The target was an SCP-like extracellular protein from Cyanophyceae: MLASHNRYRTELNLPPLRWSDQLAQNAQGWANELAARGGRRLVHSQGTGEGENLWMGTSGYFSYDDMVAGWGDEKRHFRPGTFPNVSTTGNWADVGHYTQIIWRDTTHVGCALSTAGGNDILVCRYSPPGNYYGRRVY

The starting antibody Fv, numbered sequentially along each chain, was: VH: QVQLVQSGAEVKKPGASVKVSCKASGYTFTYEAIHWVRQAPGQGLEWMGWIVPYDGTPNYAQKVQGRVTMTADTSTSTAYMDLRSLRSDDTAVYYCARQDDRYGLSVWGQGTTVTVSS VL: DIVMTQTPLSLSVTPGQPASISCKSSQSVGGSGGRILLYWYLQKPGQPPQLLIYEGSNRFSGVPDRFSGSGSGTDFTLKISRVEAEDVGIYYCMQWANASMTFGQGTKVEIK

Folding the sequences together gives this model.
């Protein structure tokens, strides 16, 4: 997971992320909560002060690299610039997972997986959080 | 410490323009957006837009789109808000505020009173 | 634009008593990653606004712990556990969930 994140950052000459066990623990807490809710809907946590990327898919079918690539592939629509004007689609949400991965000021990531309802659920947490309006992504 | 110091009060006639300055100190001006917020007498706060000094990219509130220009001069650490075709309902105190990512608008200028009267 | 509706628009409070201000948004003020992009400001008479609460519930530096923010989605509350004379002014909620910030109408807090 860390190496997959840093591949996107390295291609832009950005400082690599470091792993945080605390972020991973926080991510596990939320992943477990989503699993307890039935594992059928992604819902962001609220008020954590951390950035958050969520992924869901058929259990056992996807690797961690596949999951992170699902976020990273948004780069095809990414336009460098000042948030929220960062998507060729006109909607930053179409690139919002990718912009969090490559957010220059983000220094740490931690991720965790849970399984429920036939789905794997990946939660990644980021600190400092990214995707602030009026800021360049990098 | 971080400060935003604005230009003095202005009295204008309808149809004129006003340019309010906001001089920043105590931080690296280039990378932090400056927002403009106005307040008509006895009224609430109205966001007008922002300017990012680094690349000069503005973002304007729909209500003032077409009448406002926001600029920044990195050599003097000064942001400007130029409002054209003034109307009496543009009478307000105009504030600049520095964007502070997680905190939103944490540092505000003292305000500039603009009075538009015939 | 996201419309922010504050209630009440005016409060008259006996010193030492609690106060509660509601802020409702016309749509969710969630940002990227589920952040709550909801802020509370106090504007004291003759002064610019000052930040009290950021991202829904976090007190800004130097803000007394008698101030607390709560809520999620579209419904938010600012509470003052014990109103003091220095708390007089107009309180605004503000959203920053899209490119256009919007403020509530303000709630004037007075001491009776």
């Amino acid at each position: 997971m860390l190496a997959s994140h840093n591949r996107y950052r390295t291609e832009l000459n950005l400082p690599p992320l470091r792993w945080s066990d605390q972020l991973a623990q926080n991510a596990q807490g939320w992943a477990n909560e989503l699993a307890a809710r039935g594992g059928r809907r992604l819902v962001h946590s609220q008020g954590t002060g951390e950035g958050e990327n969520l992924w869901m898919g058929t259990s056992g079918y996807f690797s961690y690299d596949d999951m992170v690539a699902g976020w990273g592939d948004e780069k095809r629509h990414f336009r460098p610039g000042t948030f929220p004007n960062v998507s060729t689609t006109g909607n930053w949400a179409d690139v919002g997972h990718y912009t969090q991965i490559i957010w220059r000021d983000t220094t740490h990531v931690g991720c965790a997986l849970s399984t429920a309802g036939g789905n794997d659920i990946l939660v990644c947490r980021y600190s400092p959080p990214g995707n602030y309006y009026g800021r360049r992504v990098y | 410490q971080v400060q935003l110091v604005q230009s003095g009060a202005e009295v204008k006639k309808p149809g004129a323009s006003v340019k309010v300055s906001c001089k920043a100190s105590g931080y690296t001006f280039t990378y932090e957006a400056i927002h403009w917020v106005r307040q008509a007498p006895g009224q609430g706060l109205e966001w007008m837009g922002w300017i990012v000094p680094y690349d000069g990219t503005p973002n304007y509130a729909q209500k003032v789109q077409g009448r406002v220009t926001m600029t920044a001069d990195t050599s003097t650490s000064t942001a400007y808000m130029d409002l054209r075709s003034l109307r009496s309902d543009d009478t307000a105190v105009y504030y600049c505020a520095r964007q502070d990512d997680r905190y939103g608008l944490s540092v505000w200028g003292q305000g500039t009173t603009v009075t538009v009267s015939s | 634009d996201i419309v922010m509706t504050q209630t009440p628009l005016s409060l008259s409070v006996t010193p030492g008593q609690p106060a509660s201000i509601s802020c409702k948004s016309s749509q969710s003020v969630g940002g990227s990653g589920g952040r709550i992009l909801l802020y509370w400001y106090l504007q004291k008479p003759g002064q610019p606004p000052q930040l009290l609460i950021y991202e829904g519930s976090n007190r800004f530096s130097g803000v007394p712990d008698r101030f607390s923010g709560s809520g999620s989605g579209t419904d938010f509350t600012l509470k003052i556990s014990r109103v003091e004379a220095e708390d007089v002014g107009i309180y605004y909620c503000m959203q920053w969930a899209n490119a256009s910030m919007t403020f509530g109408q303000g709630t004037k807090v007075e001491i009776k």

All structures and binding effects here were computed, and would need experiments to confirm them.

## Round 1: light S32T

Light S32, in CDR-L1, lay against target W92 and N131 and hydrogen-bonded to the latter. As I read the prediction, S32T was a loss for binding. The variant could not be placed reliably, so I could only suspect that a branched β-carbon fitted poorly here.

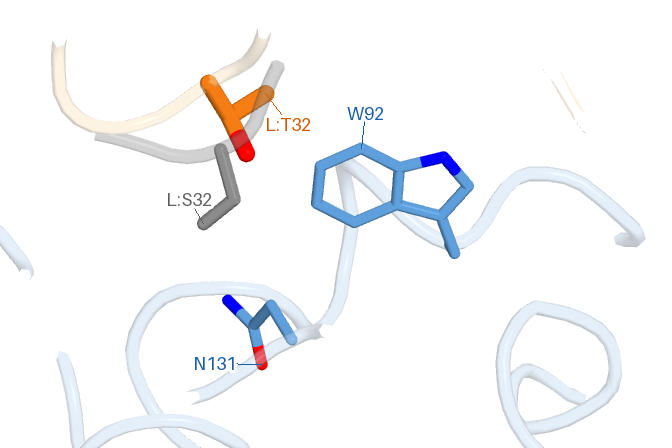
Light S32T beside target W92 and N131, with the old side chain gray, the new one orange and target residues blue. Only one of the repeated predictions is pictured each time, with dashes for its possible hydrogen bonds; the text follows the consensus of the predictions, so the two can differ.

## Round 2: heavy R102K

Heavy R102, in CDR-H3, rested against target Y132. With R102K, predicted binding appeared diminished, and no dependable pose emerged. Lysine kept the charge, which suggested that arginine's reach or flat guanidinium group mattered.

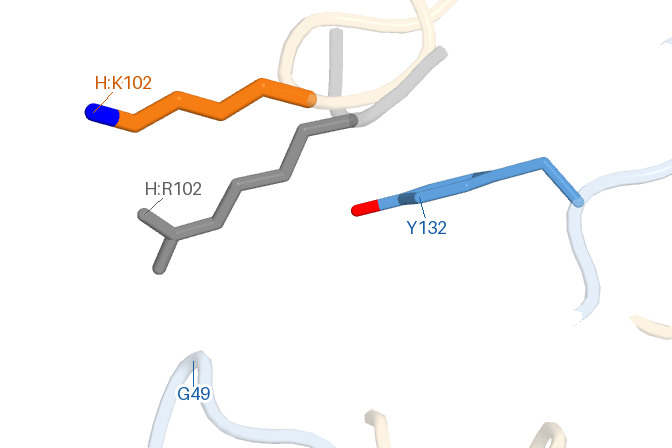
Heavy R102K with target G49 and Y132.

## Round 3: heavy W50I

In CDR-H2, heavy W50 covered target P84, Y133 and G134. The W50I variant was predicted to perform worse than the incumbent, still the starting design. Its placement was uncertain, but isoleucine probably could not span the loop surface that the indole had covered.

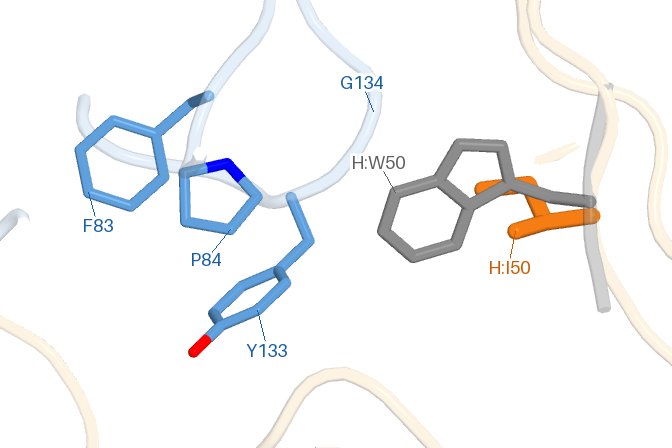
Heavy W50I with target F83, P84, Y133 and G134.

## Round 4: heavy D101T/light G33D

Heavy D101, in CDR-H3, touched target Y132 and formed a salt bridge with R135, though it sat near the like-charged D105. Light G33, in CDR-L1, grazed target H44, S45 and E52. I read the pair as a large predicted loss, with no trustworthy geometry. Removing the salt bridge or bringing an acid near target E52 could each have been responsible.

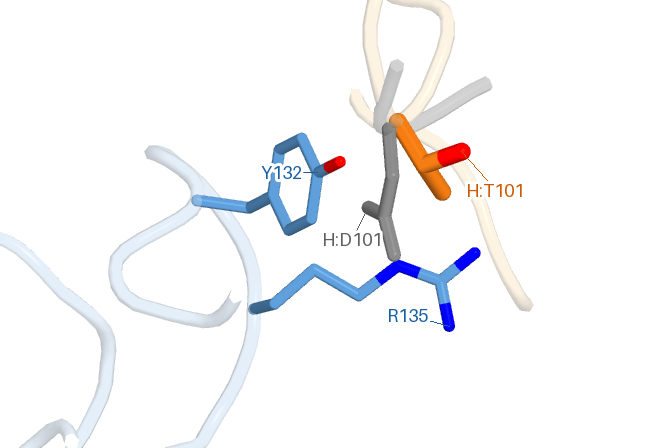
Heavy D101T with target Y132 and R135.

## Round 5: light N98T

Light N98, in CDR-L3, only brushed target Y133. With N98T, modelled binding appeared enhanced, and the variant became the incumbent. Threonine made equally little contact, but light W96 now reached target Y132 and light A99 met target Y133. The benefit was probably indirect, through the way the loop sat.

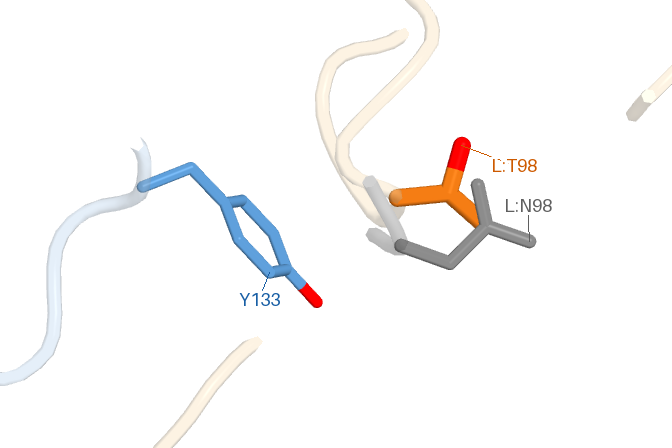
Light N98T beside target Y133.

## Round 6: light S32Y

Tyrosine replaced light S32, the small residue against target W92 and N131. The S32Y variant was predicted to outperform the incumbent, and was carried forward with N98T. The tyrosine contacted target G51, W92, Q100 and N131, and exchanged serine's hydrogen bond for bonds to target N53 and the E52 backbone. It seemed to fill a recess, its ring supplying packing and its hydroxyl suiting the polar groups of the target strand.

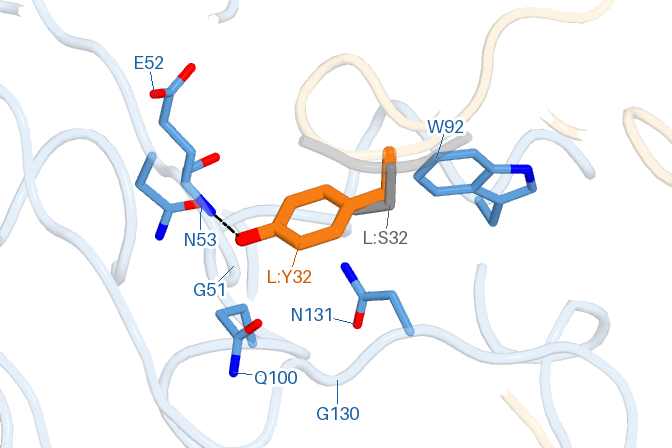
Light S32Y among target G51, E52, N53, W92, Q100 and N131.

## Round 7: heavy T57I

Heavy T57, in CDR-H2, had no persistent contact with the target. To my eye, the computed result made T57I a loss. Isoleucine found no partner either, and the salt bridge from heavy D55 to target R136 disappeared. Threonine may have helped hold that loop in position.

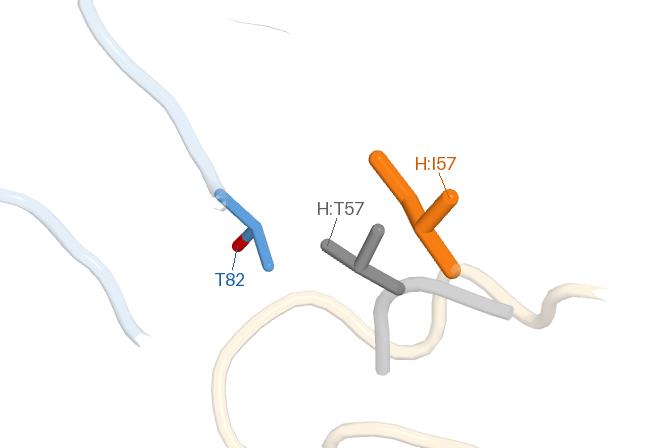
Heavy T57I with target T82.

## Round 8: light E55F/T98I

In the incumbent, light E55 in CDR-L2 skimmed target Y132, and light T98 skimmed target Y133. With E55F/T98I, predicted binding appeared sharply diminished. No reliable complex was obtained. Both substitutions put larger hydrophobic groups in place of polar ones, but their effects could not be separated.

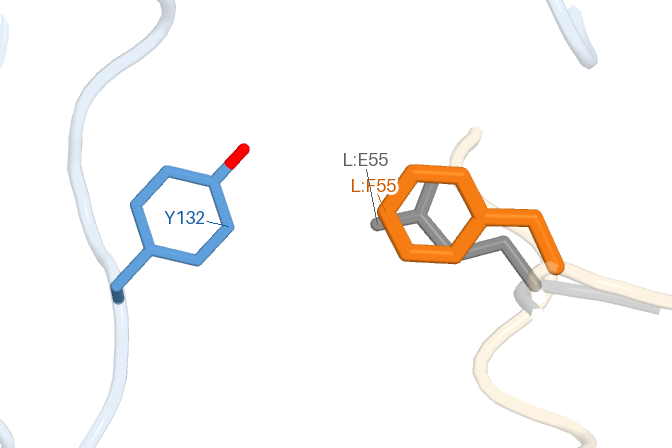
Light E55F beside target Y132.

## Round 9: light R35F

Light R35, in CDR-L1, hydrogen-bonded to the backbone of target G130 and N131 and lay along Y132. The R35F variant performed far worse than the incumbent in the calculation, and its pose was unresolved. A phenyl ring cannot donate those hydrogen bonds, which likely accounted for much of the cost.

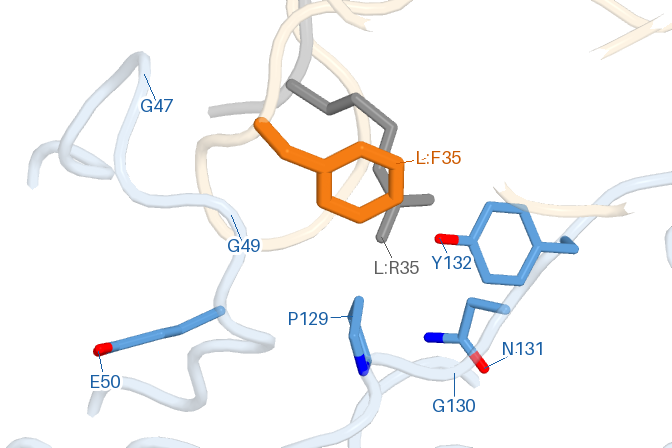
Light R35F with nearby target residues, including P129, G130, N131 and Y132.

## Round 10: light E55L

Light E55, at the edge of target Y132, was now changed alone. I took E55L to be a predicted loss for binding. Leucine held no lasting contact, and heavy W50 shifted from target Y133 to T82. A polar group probably suited the target tyrosine better, since the glutamate had hydrogen-bonded to it in the starting model. That would also fit round 8.

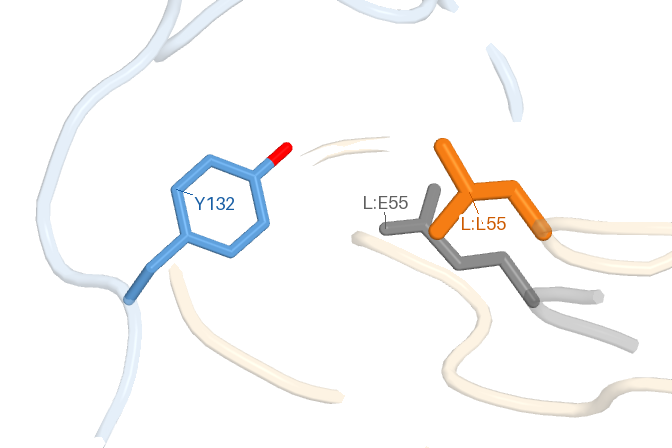
Light E55L beside target Y132.

## Round 11: heavy Q99R

Heavy Q99, in CDR-H3, hydrogen-bonded to the backbone of target Y133. In the presence of Q99R, computed binding appeared greatly weakened. There was no convincing pose to inspect, but a longer, cationic side chain may have been crowded here and repelled by target R135.

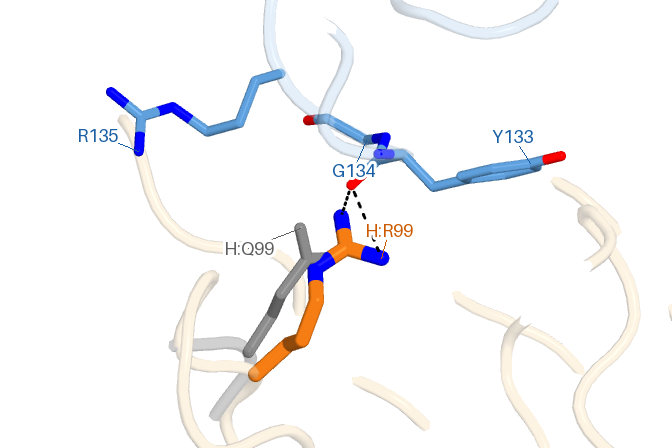
Heavy Q99R with target Y133, G134 and R135.

## Round 12: light Y32W/G56V

Light Y32 occupied the recess by target W92, bonding to E52 and N53, while light G56 in CDR-L2 had no regular partner. The Y32W/G56V variant was predicted to fall short of the incumbent. Tryptophan kept the target E52 backbone bond and the W92 and N131 contacts, and added G96 and H97, but gave up G51, Q100 and the N53 bond. Valine remained unengaged. I suspected the missing hydroxyl, though G56V could have contributed.

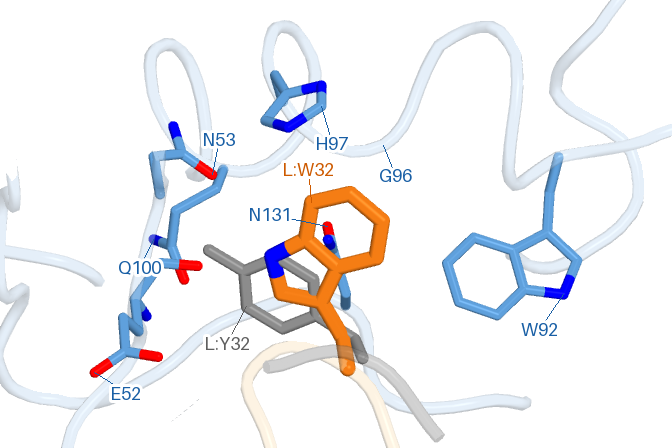
Light Y32W among target E52, N53, W92, G96, H97, Q100 and N131.

## Round 13: heavy V52T/light Y32W

The same replacement of light Y32 was paired with threonine at heavy V52, a CDR-H2 residue resting on target G134. My reading of the prediction was a loss. Tryptophan sat as before, and threonine added target T82. Contacts formed elsewhere, including a backbone bond from light G34 to target G47, but heavy D55 lost its bridge to target R136 and light A97 its bond to target Y133. Tryptophan was the common factor in this round and the previous one, although neither isolated it.

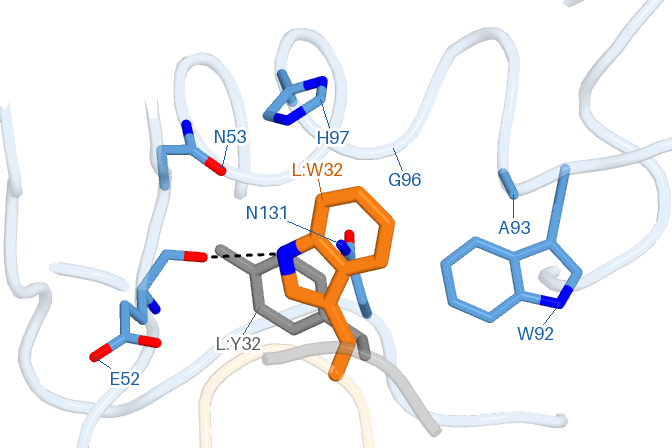
Light Y32W with target E52, N53, W92, A93, G96, H97 and N131.

## Round 14: light Y32L

Light Y32, with its ring against target W92 and its bonds to E52 and N53, became leucine. With Y32L, modelled binding appeared severely diminished. Leucine touched only target W92 and Y133 and made no hydrogen bonds. Hydrophobic bulk alone seemed a poor substitute for tyrosine's length, flat ring and polar tip.

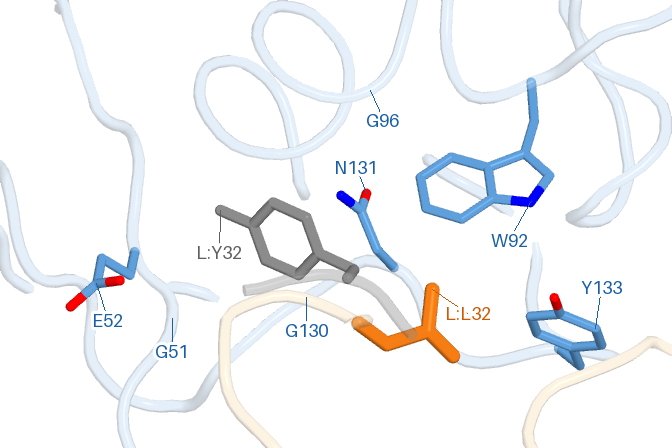
Light Y32L with surrounding target residues, including E52, W92, N131 and Y133.

## Round 15: heavy E32L/Y54E

Heavy E32, in CDR-H1, had bridged to target R135 at the start but had no stable contact in the incumbent. Heavy Y54, in CDR-H2, leaned on target R136. The E32L/Y54E variant was predicted to perform better than the incumbent and replaced it.

Leucine packed against target R135, while the new glutamate kept the R136 contact and formed a salt bridge with target R104. Heavy Y31 also gained contact with target R104 and a backbone hydrogen bond to R135. Arginines offer both an aliphatic stem and a charged tip, and the pair plausibly suited both, though neither substitution could be credited alone.

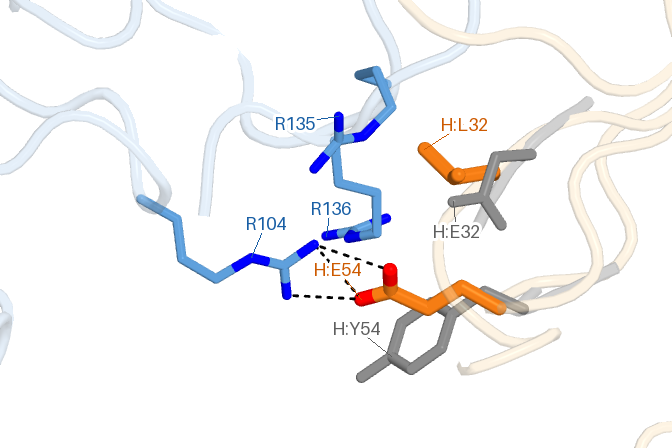
Heavy E32L/Y54E with target R104, R135 and R136.

## Round 16: heavy V52Y

Heavy V52 sat against target G134. As I saw it, V52Y was a computed loss for binding. Tyrosine reached target R135 and R136 instead, while heavy E54 lost its packing against R136 and heavy D55 its hydrogen bond to target T82. The larger ring probably displaced its neighbours.

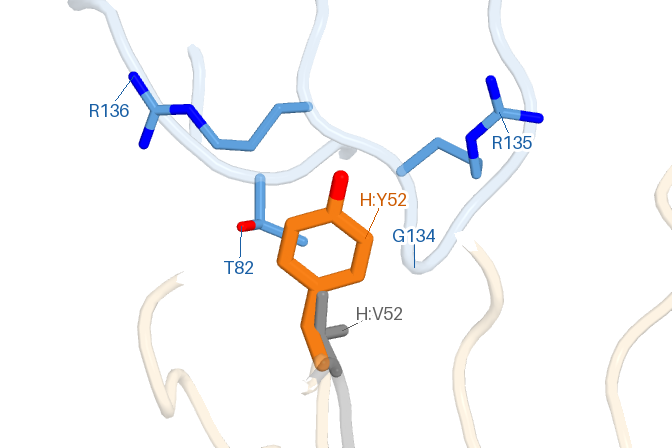
Heavy V52Y with target T82, G134, R135 and R136.

## The resulting design

The best design was the round 15 variant, carrying heavy E32L/Y54E and light S32Y/N98T. Its interface was modelled with confidence, and it was predicted to bind far better than the start.

Its sequence was: VH: QVQLVQSGAEVKKPGASVKVSCKASGYTFTYLAIHWVRQAPGQGLEWMGWIVPEDGTPNYAQKVQGRVTMTADTSTSTAYMDLRSLRSDDTAVYYCARQDDRYGLSVWGQGTTVTVSS VL: DIVMTQTPLSLSVTPGQPASISCKSSQSVGGYGGRILLYWYLQKPGQPPQLLIYEGSNRFSGVPDRFSGSGSGTDFTLKISRVEAEDVGIYYCMQWATASMTFGQGTKVEIK

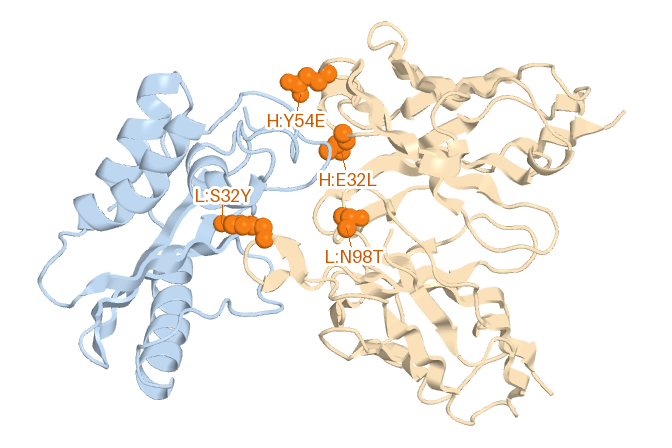
The whole final complex, with the target pale blue, the binder pale orange and side chains that differ from the start as orange spheres.

## What the target wanted

The predictions favored a binder that gripped the target loop from G130 to R136. Light R35, heavy Q99 and the main chain of light A97 supplied hydrogen bonds, heavy W50 and light W96 laid broad rings against target Y133, and light E55 gave target Y132 a polar partner. Beside that loop, the recess at target W92 was best served by tyrosine at light 32, which combined packing with bonds to target E52 and N53.

Around target R104, R135 and R136, the favored arrangement had acids at heavy 54, 55 and 101, leucine at heavy 32 and a compact valine at heavy 52. Threonines at light 98 and heavy 57 were preferred despite little direct contact.

The predictions went against replacing hydrogen-bonding side chains with hydrophobic ones, shrinking heavy W50, enlarging heavy 52 or 99, and even exchanging heavy R102 for lysine. New contacts did not reliably pay for disturbing established polar ones.